# Antibody Fv variants against yeast ureidoglycolate lyase

The target is ureidoglycolate lyase (DAL3) from Saccharomyces cerevisiae.

Target sequence: MVTVVAETLTKESFEEYGTIISPDEEISRMQNLEKGANQGTAIKLLQVSQVENKSTSKVPNWNLFRCFPQPHLNRVFTQGSNQAISHSIKVLEKHPCSTQTFVPMGRTSAEVAYLVVVAKEIGNKPDLSTLRAFTCLGNQAVTYGLGTWHAPMIVLGKEEHLDFSVLIYESLDPDRPEKDCVEEHYSDGDVCIII

Starting Fv, numbered sequentially along each chain: VH: QVQLVQSGAEVKKPGATVKISCKVSGYTFTDYYMHWVQQAPGKGLEWMGRINPNDGGTRYDPKFQGRVTITADTSTDTAYMELSSLRSEDTAVYYCARDRGYKYGYAFDIWGQGTLVTVSS VL: DIVMTQSPDSLAVSLGERATINCKSSQSVLYEANNKNYLAWYQQKPGQPPKLLIYWASTKESGVPDRFSGSGSGTDFTLTISSLQAEDVAVYYCQQEYDLYTFGQGTKLEQL

Backbone model:
């Protein structure tokens, strides 16, 4: 039995599991906020997240995920709240040959929109001693590092769904599904997140 | 007891079509890929293609693409291989074989008894 | 396409002696993420279907005698019979499942 409390998503807190695109963090760290792009109407930040490809495919896929909150998660959450809502994780998965980037669509920067659950690896399985969970704002994207164990995307909030644009390199070889995705399954109550 | 039982030997003329059955017992047919392998007399094994009985998806070796059709009937737990436009060089023993899959290690762990197809004018 | 080449094409070995059969793939069949070689060995006796001996290059299939062993990684693999028995006279095939499914041409093992 493992239970972790969800924490606020930040670049530092997530760095062992991958990278994130976190606009407010990036802007707050800049010394010079010149609007030098888009003919003076944009600030361009380079290389904010890292994509890797160890697959045999040279062309990435942009997939669309329409994700639905479970009933107990179909409510308002705030960063740093101790609402004490429990959520059981049934599956962790990894993509051994690619990073995977999830970019949410349809939520504001003020909304806690989704939950990310990640773990590092030991012996070809999730190392549950490294299990962490993060509440993510509607303007934050995550890139799971190569082979990072993670839960399927978990939607939070009152909206009926949350769409994600998902970037991943996939072999799509049905004869070798382990090249794209490996799963580890858990019984109810074995892996729990307090939100 | 796990078994793959194939249909009997056939004699065909050039240009004909043959359809071989492979009946499964002793395991859940839809859980494993089924492969077909050709072995000409005195020659080695050549992979022809496979089917996923769960969704009917097939893949074929380019050598046989266009002439081979592999199907599965989940109501009778039977896989079929159909080879058309037969030539004398298609004279061979044809095997069905189960692939154990990723979880237990990719390998053809169970084979049918083989079906001799003779193509002669 | 991954081509599998066996050597020798045929081999004669005295009863009780060691038999060694080699298999070389044109590309690595090691999947680095799980550290498994997608390579199998089969035995085929006259008039019979092939029988699985070894999978993952070195893992012996249940019911296979201890005298059979597999070794190697990447592109070079070996099947070894430590002490030949009369019933081991057969043709032996290696097979890769890393990309599609290809067999070696076979090695005929005879009793000297």
């Amino acid at each position: 039995m493992v239970t972790v409390v969800a924490e606020t998503l930040t670049k530092e807190s997530f760095e062992e599991y991958g990278t994130i695109i976190s606009p407010d963090e990036e802007i707050s760290r800049m010394q010079n906020l010149e609007k030098g792009a888009n003919q003076g109407t944009a600030i361009k930040l380079l290389q904010v997240s890292q994509v890797e490809n160890k697959s045999t495919s040279k062309v990435p896929n942009w997939n669309l995920f329409r994700c639905f909150p479970q009933p107990h998660l179909n409510r308002v959450f705030t960063q740093g709240s101790n609402q004490a809502i429990s959520h059981s994780i049934k599956v962790l998965e990894k993509h051994p040959c690619s990073t995977q980037t999830f970019v949410p669509m349809g939520r504001t920067s003020a909304e806690v929109a989704y939950l990310v659950v990640v773990a590092k690896e030991i012996g070809n399985k999730p190392d549950l001693s490294t299990l962490r969970a993060f509440t993510c704002l509607g303007n934050q994207a995550v890139t799971y590092g190569l082979g990072t164990w993670h839960a399927p995307m978990i939607v939070l909030g009152k909206e009926e769904h949350l769409d994600f644009s998902v970037l991943i390199y996939e072999s799509l070889d049905p004869d070798r599904p382990e090249k794209d995705c490996v799963e580890e399954h858990y019984s109810d109550g074995d892996v729990c997140i307090i939100i | 007891q796990v078994q793959l039982v194939q249909s009997g030997a056939e004699v065909k003329k050039p240009g004909a079509t043959v359809k071989i059955s492979c009946k499964v017992s002793g395991y859940t047919f839809t859980d494993y890929y089924m492969h077909w392998v050709q072995q000409a007399p005195g020659k080695g094994l050549e992979w022809m293609g496979r089917i996923n009985p769960n969704d009917g998806g097939t893949r074929y070796d380019p050598k046989f693409q266009g002439r081979v059709t592999i199907t599965a009937d989940t109501s009778t737990d039977t896989a079929y291989m159909e080879l058309s436009s037969l030539r004398s060089e298609d004279t061979a023993v044809y095997y069905c074989a189960r692939d154990r899959g990723y979880k237990y290690g990719y390998a053809f762990d169970i084979w049918g008894q083989g079906t001799l197809v003779t193509v002669s004018s | 396409d991954i081509v599998m080449t066996q050597s020798p094409d045929s081999l004669a070995v005295s009863l009780g002696e060691r038999a060694t059969i080699n298999c070389k793939s044109s590309q690595s069949v090691l999947y680095e993420a799980n550290n498994k070689n997608y390579l199998a060995w089969y035995q085929q006796k006259p008039g019979q279907p092939p029988k699985l001996l070894i999978y993952w290059a070195s893992t012996k299939e249940s019911g296979v005698p201890d005298r059979f062993s597999g070794s190697g990684s990447g592109t070079d693999f070996t099947l070894t019979i430590s002490s030949l028995q009369a019933e081991d006279v057969a043709v032996y095939y290696c097979q890769q499942e890393y990309d599609l499914y290809t067999f070696g041409q076979g090695t005929k093992l005879e009793q000297l």

All structures and binding effects described here are predicted by computation rather than measured.

## CDR-H2 and CDR-L3

Checked in silico, heavy-chain R59Q + light-chain L100A looks like a downgrade from the starting design. The mutations remove a positive charge from CDR-H2 and shorten a hydrophobic side chain in CDR-L3. Neither design can be placed reliably on the target, so contacts cannot explain the difference. The start remains the incumbent.

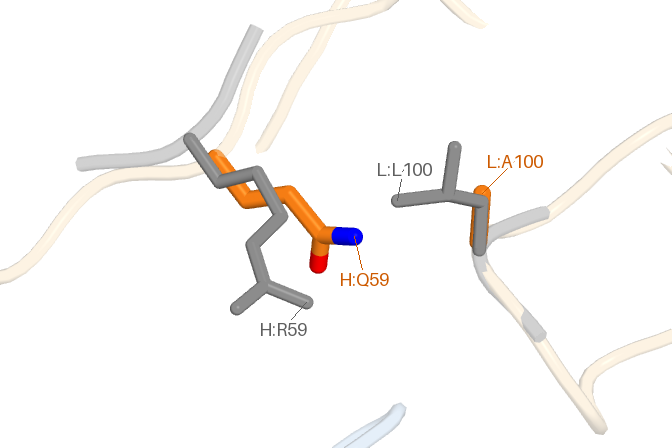
Heavy-chain R59Q + light-chain L100A, with the old binder overlaid on the new pose, old side chains gray, new ones orange and no target residue (otherwise blue) near enough to draw. Here and below, any dashes link polar atoms that lie close in one sampled model; the text follows the consensus of the predictions, so the two can differ.

The binder is changed by light-chain Y98W + L100V, and the predicted outcome is an improvement. A credible pose now emerges: light-chain Trp98 rests against target Lys179 and makes a backbone hydrogen bond to it, while light-chain Val100 grazes target Arg176. The broad indole may suit the lysine's hydrocarbon stem, though the two mutations are not separated here. Both carry forward in the new incumbent.

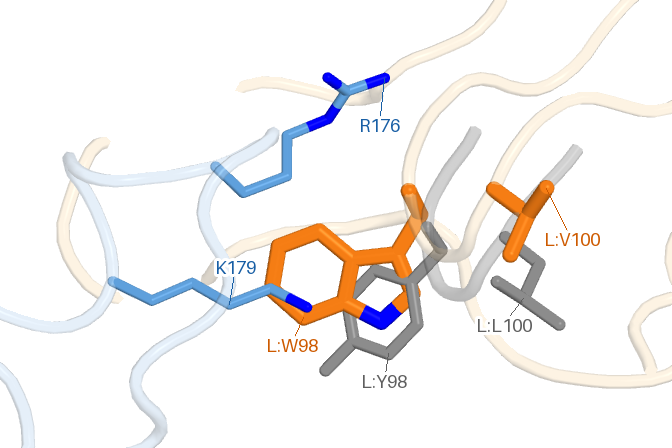
Light-chain Y98W + L100V, with target Arg176 and Lys179.

## CDR-H3 and the surrounding loops

Here is what heavy-chain Y106E does: it sharply lowers predicted affinity. In the incumbent, this CDR-H3 tyrosine lies against target Arg176 and Glu178, hydrogen bonding to Glu178 and to the backbone of target Asp175. The mutant has no dependable pose and is dropped. Glutamate probably costs the ring's packing while also bringing a negative charge toward two acidic target residues.

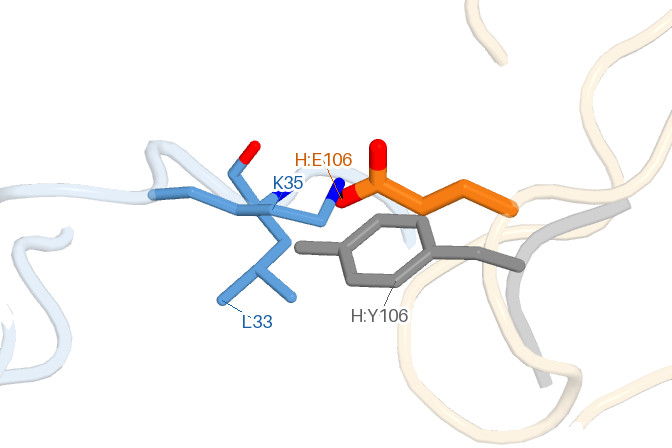
Heavy-chain Y106E, with the old binder overlaid on the new pose and target Leu33 and Lys35 drawn.

Against the incumbent, the computed outcome for heavy-chain R50Q + light-chain W98Y is a large loss. Heavy-chain Arg50, in CDR-H2, forms a salt bridge with target Asp175 that neutral glutamine cannot reproduce, and the second mutation removes the indole beside target Lys179. Either could contribute, and the mutant's placement is too uncertain to show new contacts. Neither is kept.

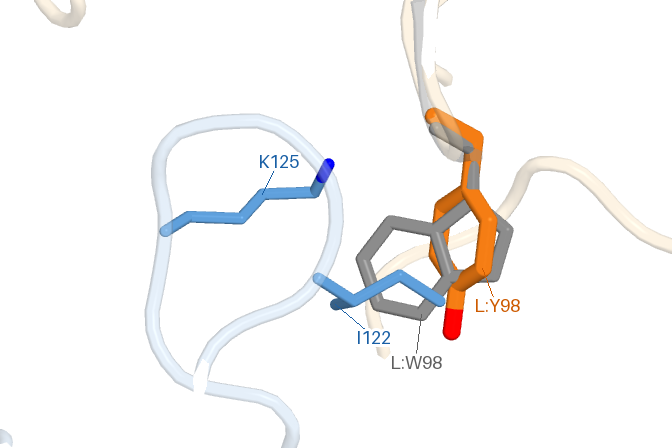
Light-chain W98Y, with the old binder overlaid on the new pose and target Ile122 and Lys125 drawn.

In silico, light-chain Y38D + W98Y looks like a severe downgrade. Light-chain Tyr38, in CDR-L1, sits against target Arg176 and Glu178 and hydrogen bonds to the latter. Aspartate offers less surface and may repel that glutamate, but the simultaneous loss of light-chain Trp98 obscures the cause. No convincing pose remains, and the incumbent stands.

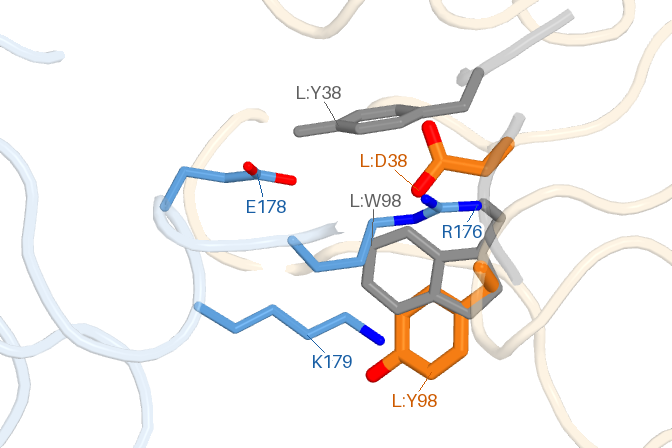
Light-chain Y38D + W98Y, with target Arg176, Glu178 and Lys179.

## CDR-L3 at target Arg176

A single change is made, light-chain E97Y, and predicted binding improves. The glutamate forms a salt bridge and a backbone hydrogen bond with target Arg176; tyrosine keeps only the backbone bond. Elsewhere, light-chain Ala33 gains a backbone hydrogen bond to target Lys94, light-chain Tyr31 leaves target Pro96, and light-chain Tyr101 loses its hydrogen bond to target Asp175.

These contacts do not readily explain the gain, although removing a negative charge near a largely acidic stretch of the target may help. This mutant becomes the incumbent.

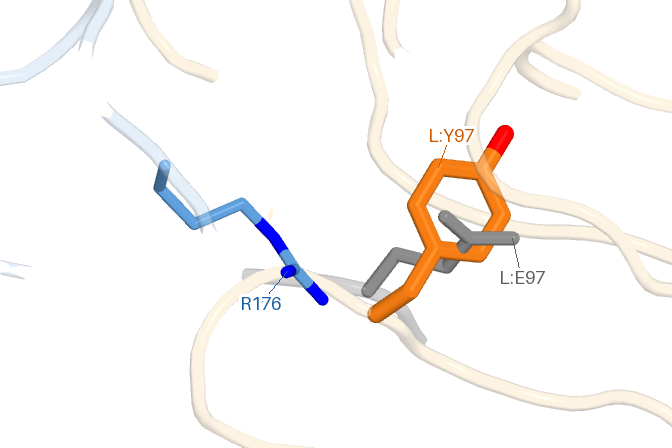
Light-chain E97Y, with target Arg176.

## The loops facing target Lys94 and Asp175

Here is what heavy-chain Y33N + light-chain A33R does: it greatly reduces modelled affinity. Heavy-chain Tyr33, in CDR-H1, only brushes target Pro174 and Asp175, while light-chain Ala33, in CDR-L1, contacts target Lys94 and Pro96. A long, positive arginine could crowd that site or repel the lysine, but the lost tyrosine may matter too. The mutant cannot be positioned reliably and is set aside.

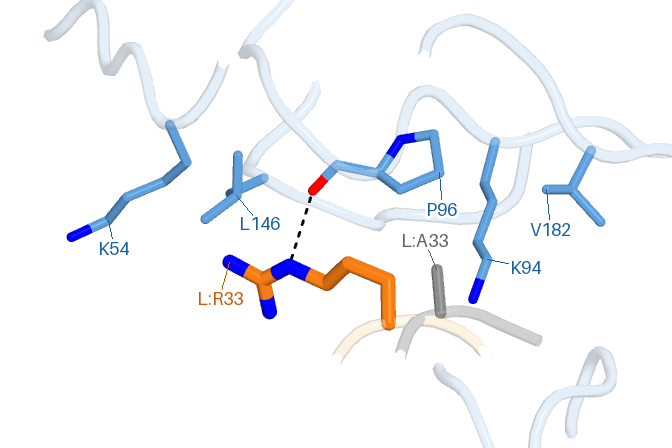
Light-chain A33R, with target Lys54, Lys94, Pro96, Leu146 and Val182.

Relative to the incumbent, the predicted outcome for heavy-chain R50N + light-chain A33N is about even. Heavy-chain Asn50 replaces the salt bridge to target Asp175 with a hydrogen bond, and heavy-chain Arg59 also loses its bridge to that residue. Light-chain Asn33 hydrogen bonds to target Lys94 and stays against Pro96, while light-chain Tyr31 trades a bond to the backbone of target Lys179 for packing against target Pro96 and Cys97. Gains and losses may cancel, and the incumbent stays.

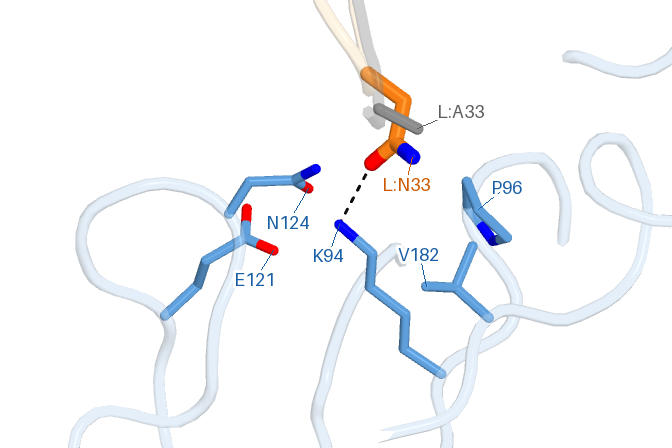
Light-chain A33N, with target Lys94, Pro96, Glu121, Asn124 and Val182.

The binder receives light-chain A33D + Y101W, and the computed result is an improvement. Light-chain Asp33 forms a salt bridge with target Lys94 in place of the backbone bond and still meets Pro96, though it lies near the like charge of target Glu121. In CDR-L3, Trp101 packs against target Asp175, whereas the tyrosine hydrogen bonds to target Arg176. Heavy-chain Tyr33 also gains a hydrogen bond to target Asp175. Charge pairing and the larger ring may both help, and the two mutations enter the incumbent together.

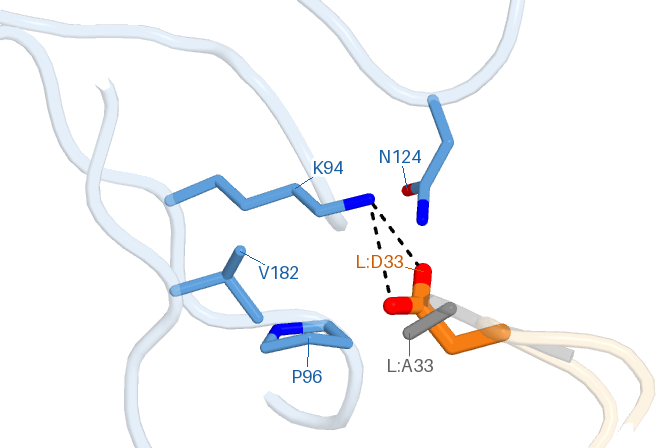
Light-chain A33D, with target Lys94, Pro96, Asn124 and Val182.

## CDR-L3 and its neighbours

Here is what light-chain Y97W does: it lowers predicted affinity. Both residues make the same backbone hydrogen bond to target Arg176, so the contacts leave the decline unexplained. The bulkier indole may fit less comfortably within the binder. Tyrosine is retained.

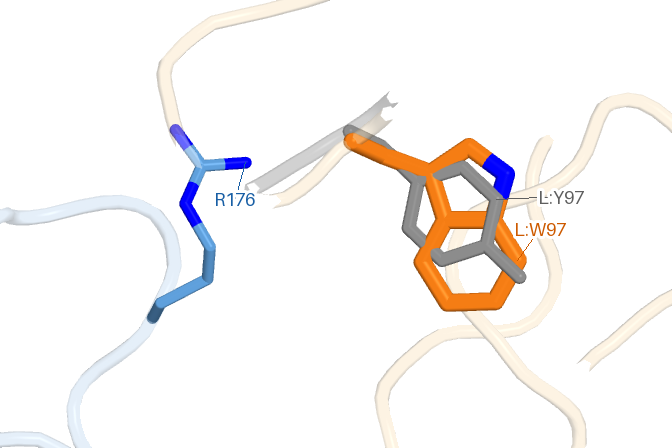
Light-chain Y97W, with target Arg176.

Compared with the incumbent, heavy-chain R50G + light-chain W101Y gives a large predicted loss. Heavy-chain Gly50 makes no lasting contact, and target Asp175 loses its salt bridges to both heavy-chain Arg50 and Arg59. Light-chain Tyr101 packs against and hydrogen bonds to target Arg176 instead of covering Asp175. Stripping partners from that aspartate is a plausible cause, though neither mutation is isolated. The incumbent holds.

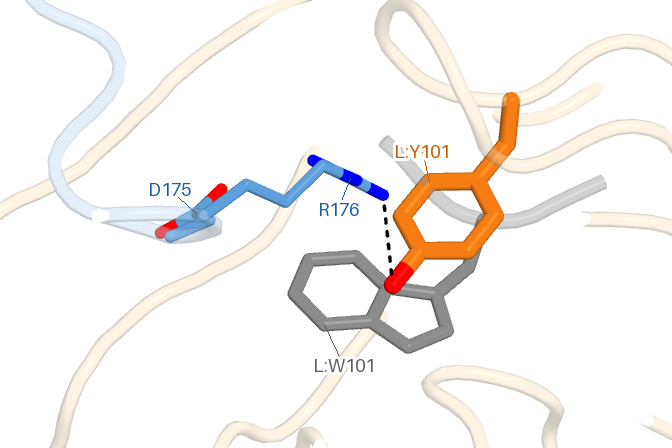
Light-chain W101Y, with target Asp175 and Arg176.

Checked computationally, light-chain D99E + V100E looks like a downgrade. Light-chain Asp99 sits near the like charge of target Asp173, whereas Glu99 merely skims target Arg176. Light-chain Glu100 keeps valine's backbone bond to target Arg176 but brings a carboxylate close to target Asp175. That new repulsion may outweigh any relief at position 99, and the pair is dropped.

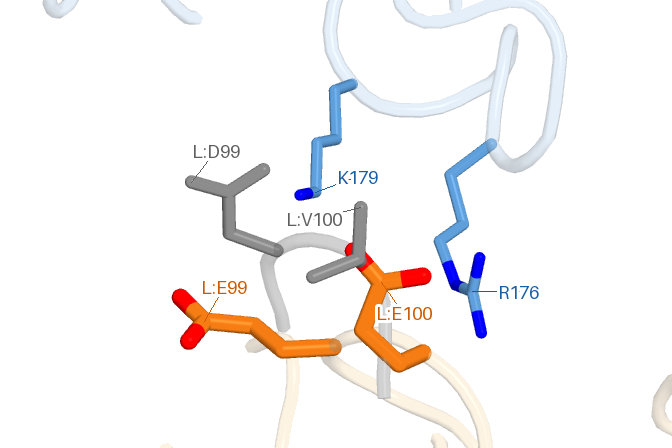
Light-chain D99E + V100E, with target Arg176 and Lys179.

The binder is changed by light-chain D33Y + Y97W, and predicted binding declines steeply. Light-chain Tyr33 lies against target Pro96 and Cys97 but gives up the salt bridge to target Lys94, while light-chain Trp97 keeps the backbone bond to target Arg176. Because Y97W alone costs less, D33Y probably adds to the loss, suggesting that extra packing does not replace the charge pair. Neither mutation is adopted.

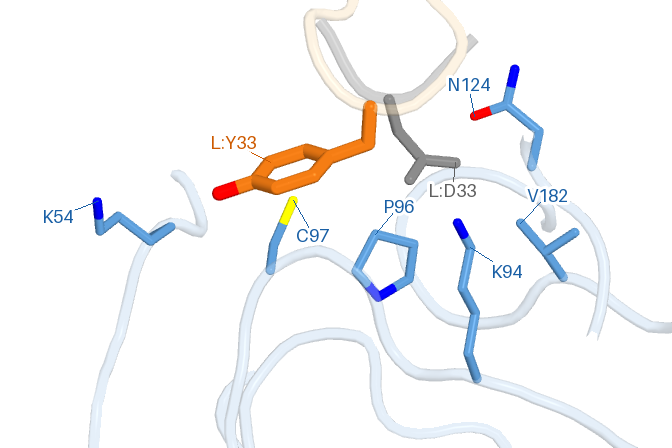
Light-chain D33Y, with target residues including Lys94, Pro96 and Cys97.

With the incumbent as the reference, the modelled outcome for heavy-chain R50Q + light-chain W101Y is a large loss. The mutations remove an arginine that pairs with target Asp175 and an indole that rests against it. Weaker engagement of that aspartate is again a reasonable inference, but the mutant has no trustworthy pose to confirm it. The incumbent is unchanged.

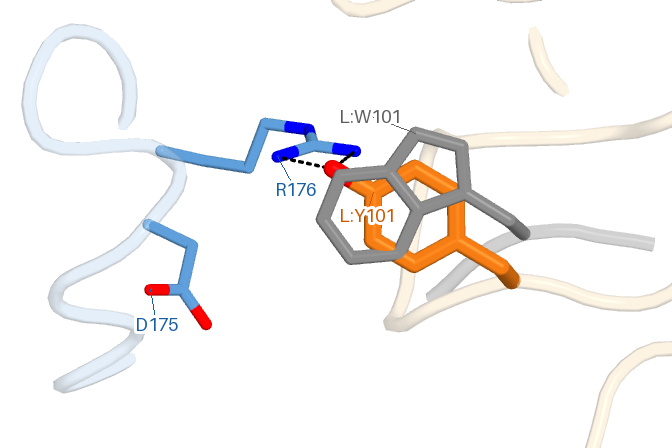
Light-chain W101Y, with target Asp175 and Arg176.

## The whole interface

The best design carries light-chain A33D + E97Y + Y98W + L100V + Y101W, with the starting heavy chain. Its predicted binding is far better than that of the start, and its interface is modelled with confidence.

Final sequence: VH: QVQLVQSGAEVKKPGATVKISCKVSGYTFTDYYMHWVQQAPGKGLEWMGRINPNDGGTRYDPKFQGRVTITADTSTDTAYMELSSLRSEDTAVYYCARDRGYKYGYAFDIWGQGTLVTVSS VL: DIVMTQSPDSLAVSLGERATINCKSSQSVLYEDNNKNYLAWYQQKPGQPPKLLIYWASTKESGVPDRFSGSGSGTDFTLTISSLQAEDVAVYYCQQYWDVWTFGQGTKLEQL

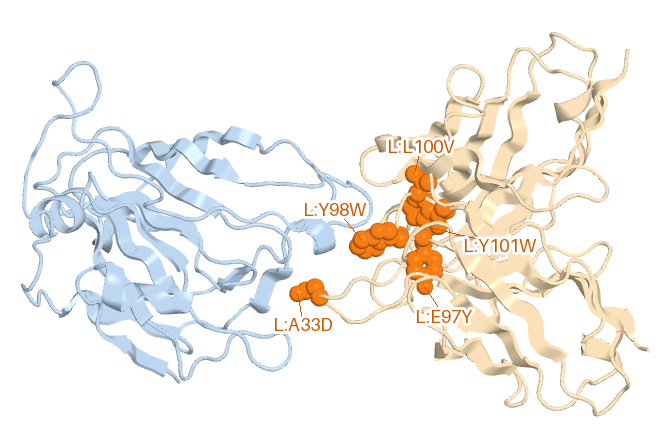
The final complex, with the target pale blue, the binder pale orange and side chains that differ from the start as orange spheres.

The predictions favor a binder that surrounds the target stretch from Asp173 to Lys179, where a loop runs into a helix. Target Asp175 takes positive partners at heavy-chain Arg50 and Arg59, and rings at heavy-chain Tyr33 and light-chain Trp101. Asparagine at heavy-chain 50 is tolerated alongside light-chain A33N, so that salt bridge may not be indispensable.

Target Arg176 and Glu178 are met by tyrosines that combine packing with hydrogen bonding, heavy-chain Tyr106 and light-chain Tyr38, with heavy-chain Tyr102 also against Glu178. CDR-L3 supplies backbone bonds to target Arg176 and Lys179, and fares best with tyrosine at 97 and with tryptophan at 98 paired with valine at 100. Beside target Lys94 and Pro96, the favored design has a short acidic side chain at light-chain 33.

The predictions disfavor glutamate at heavy-chain 106, and glutamate or tryptophan at light-chain 97. On the weaker evidence of paired mutations, they also argue against acids at light-chain 38 or 100, arginine or tyrosine at light-chain 33, and glycine or glutamine at heavy-chain 50.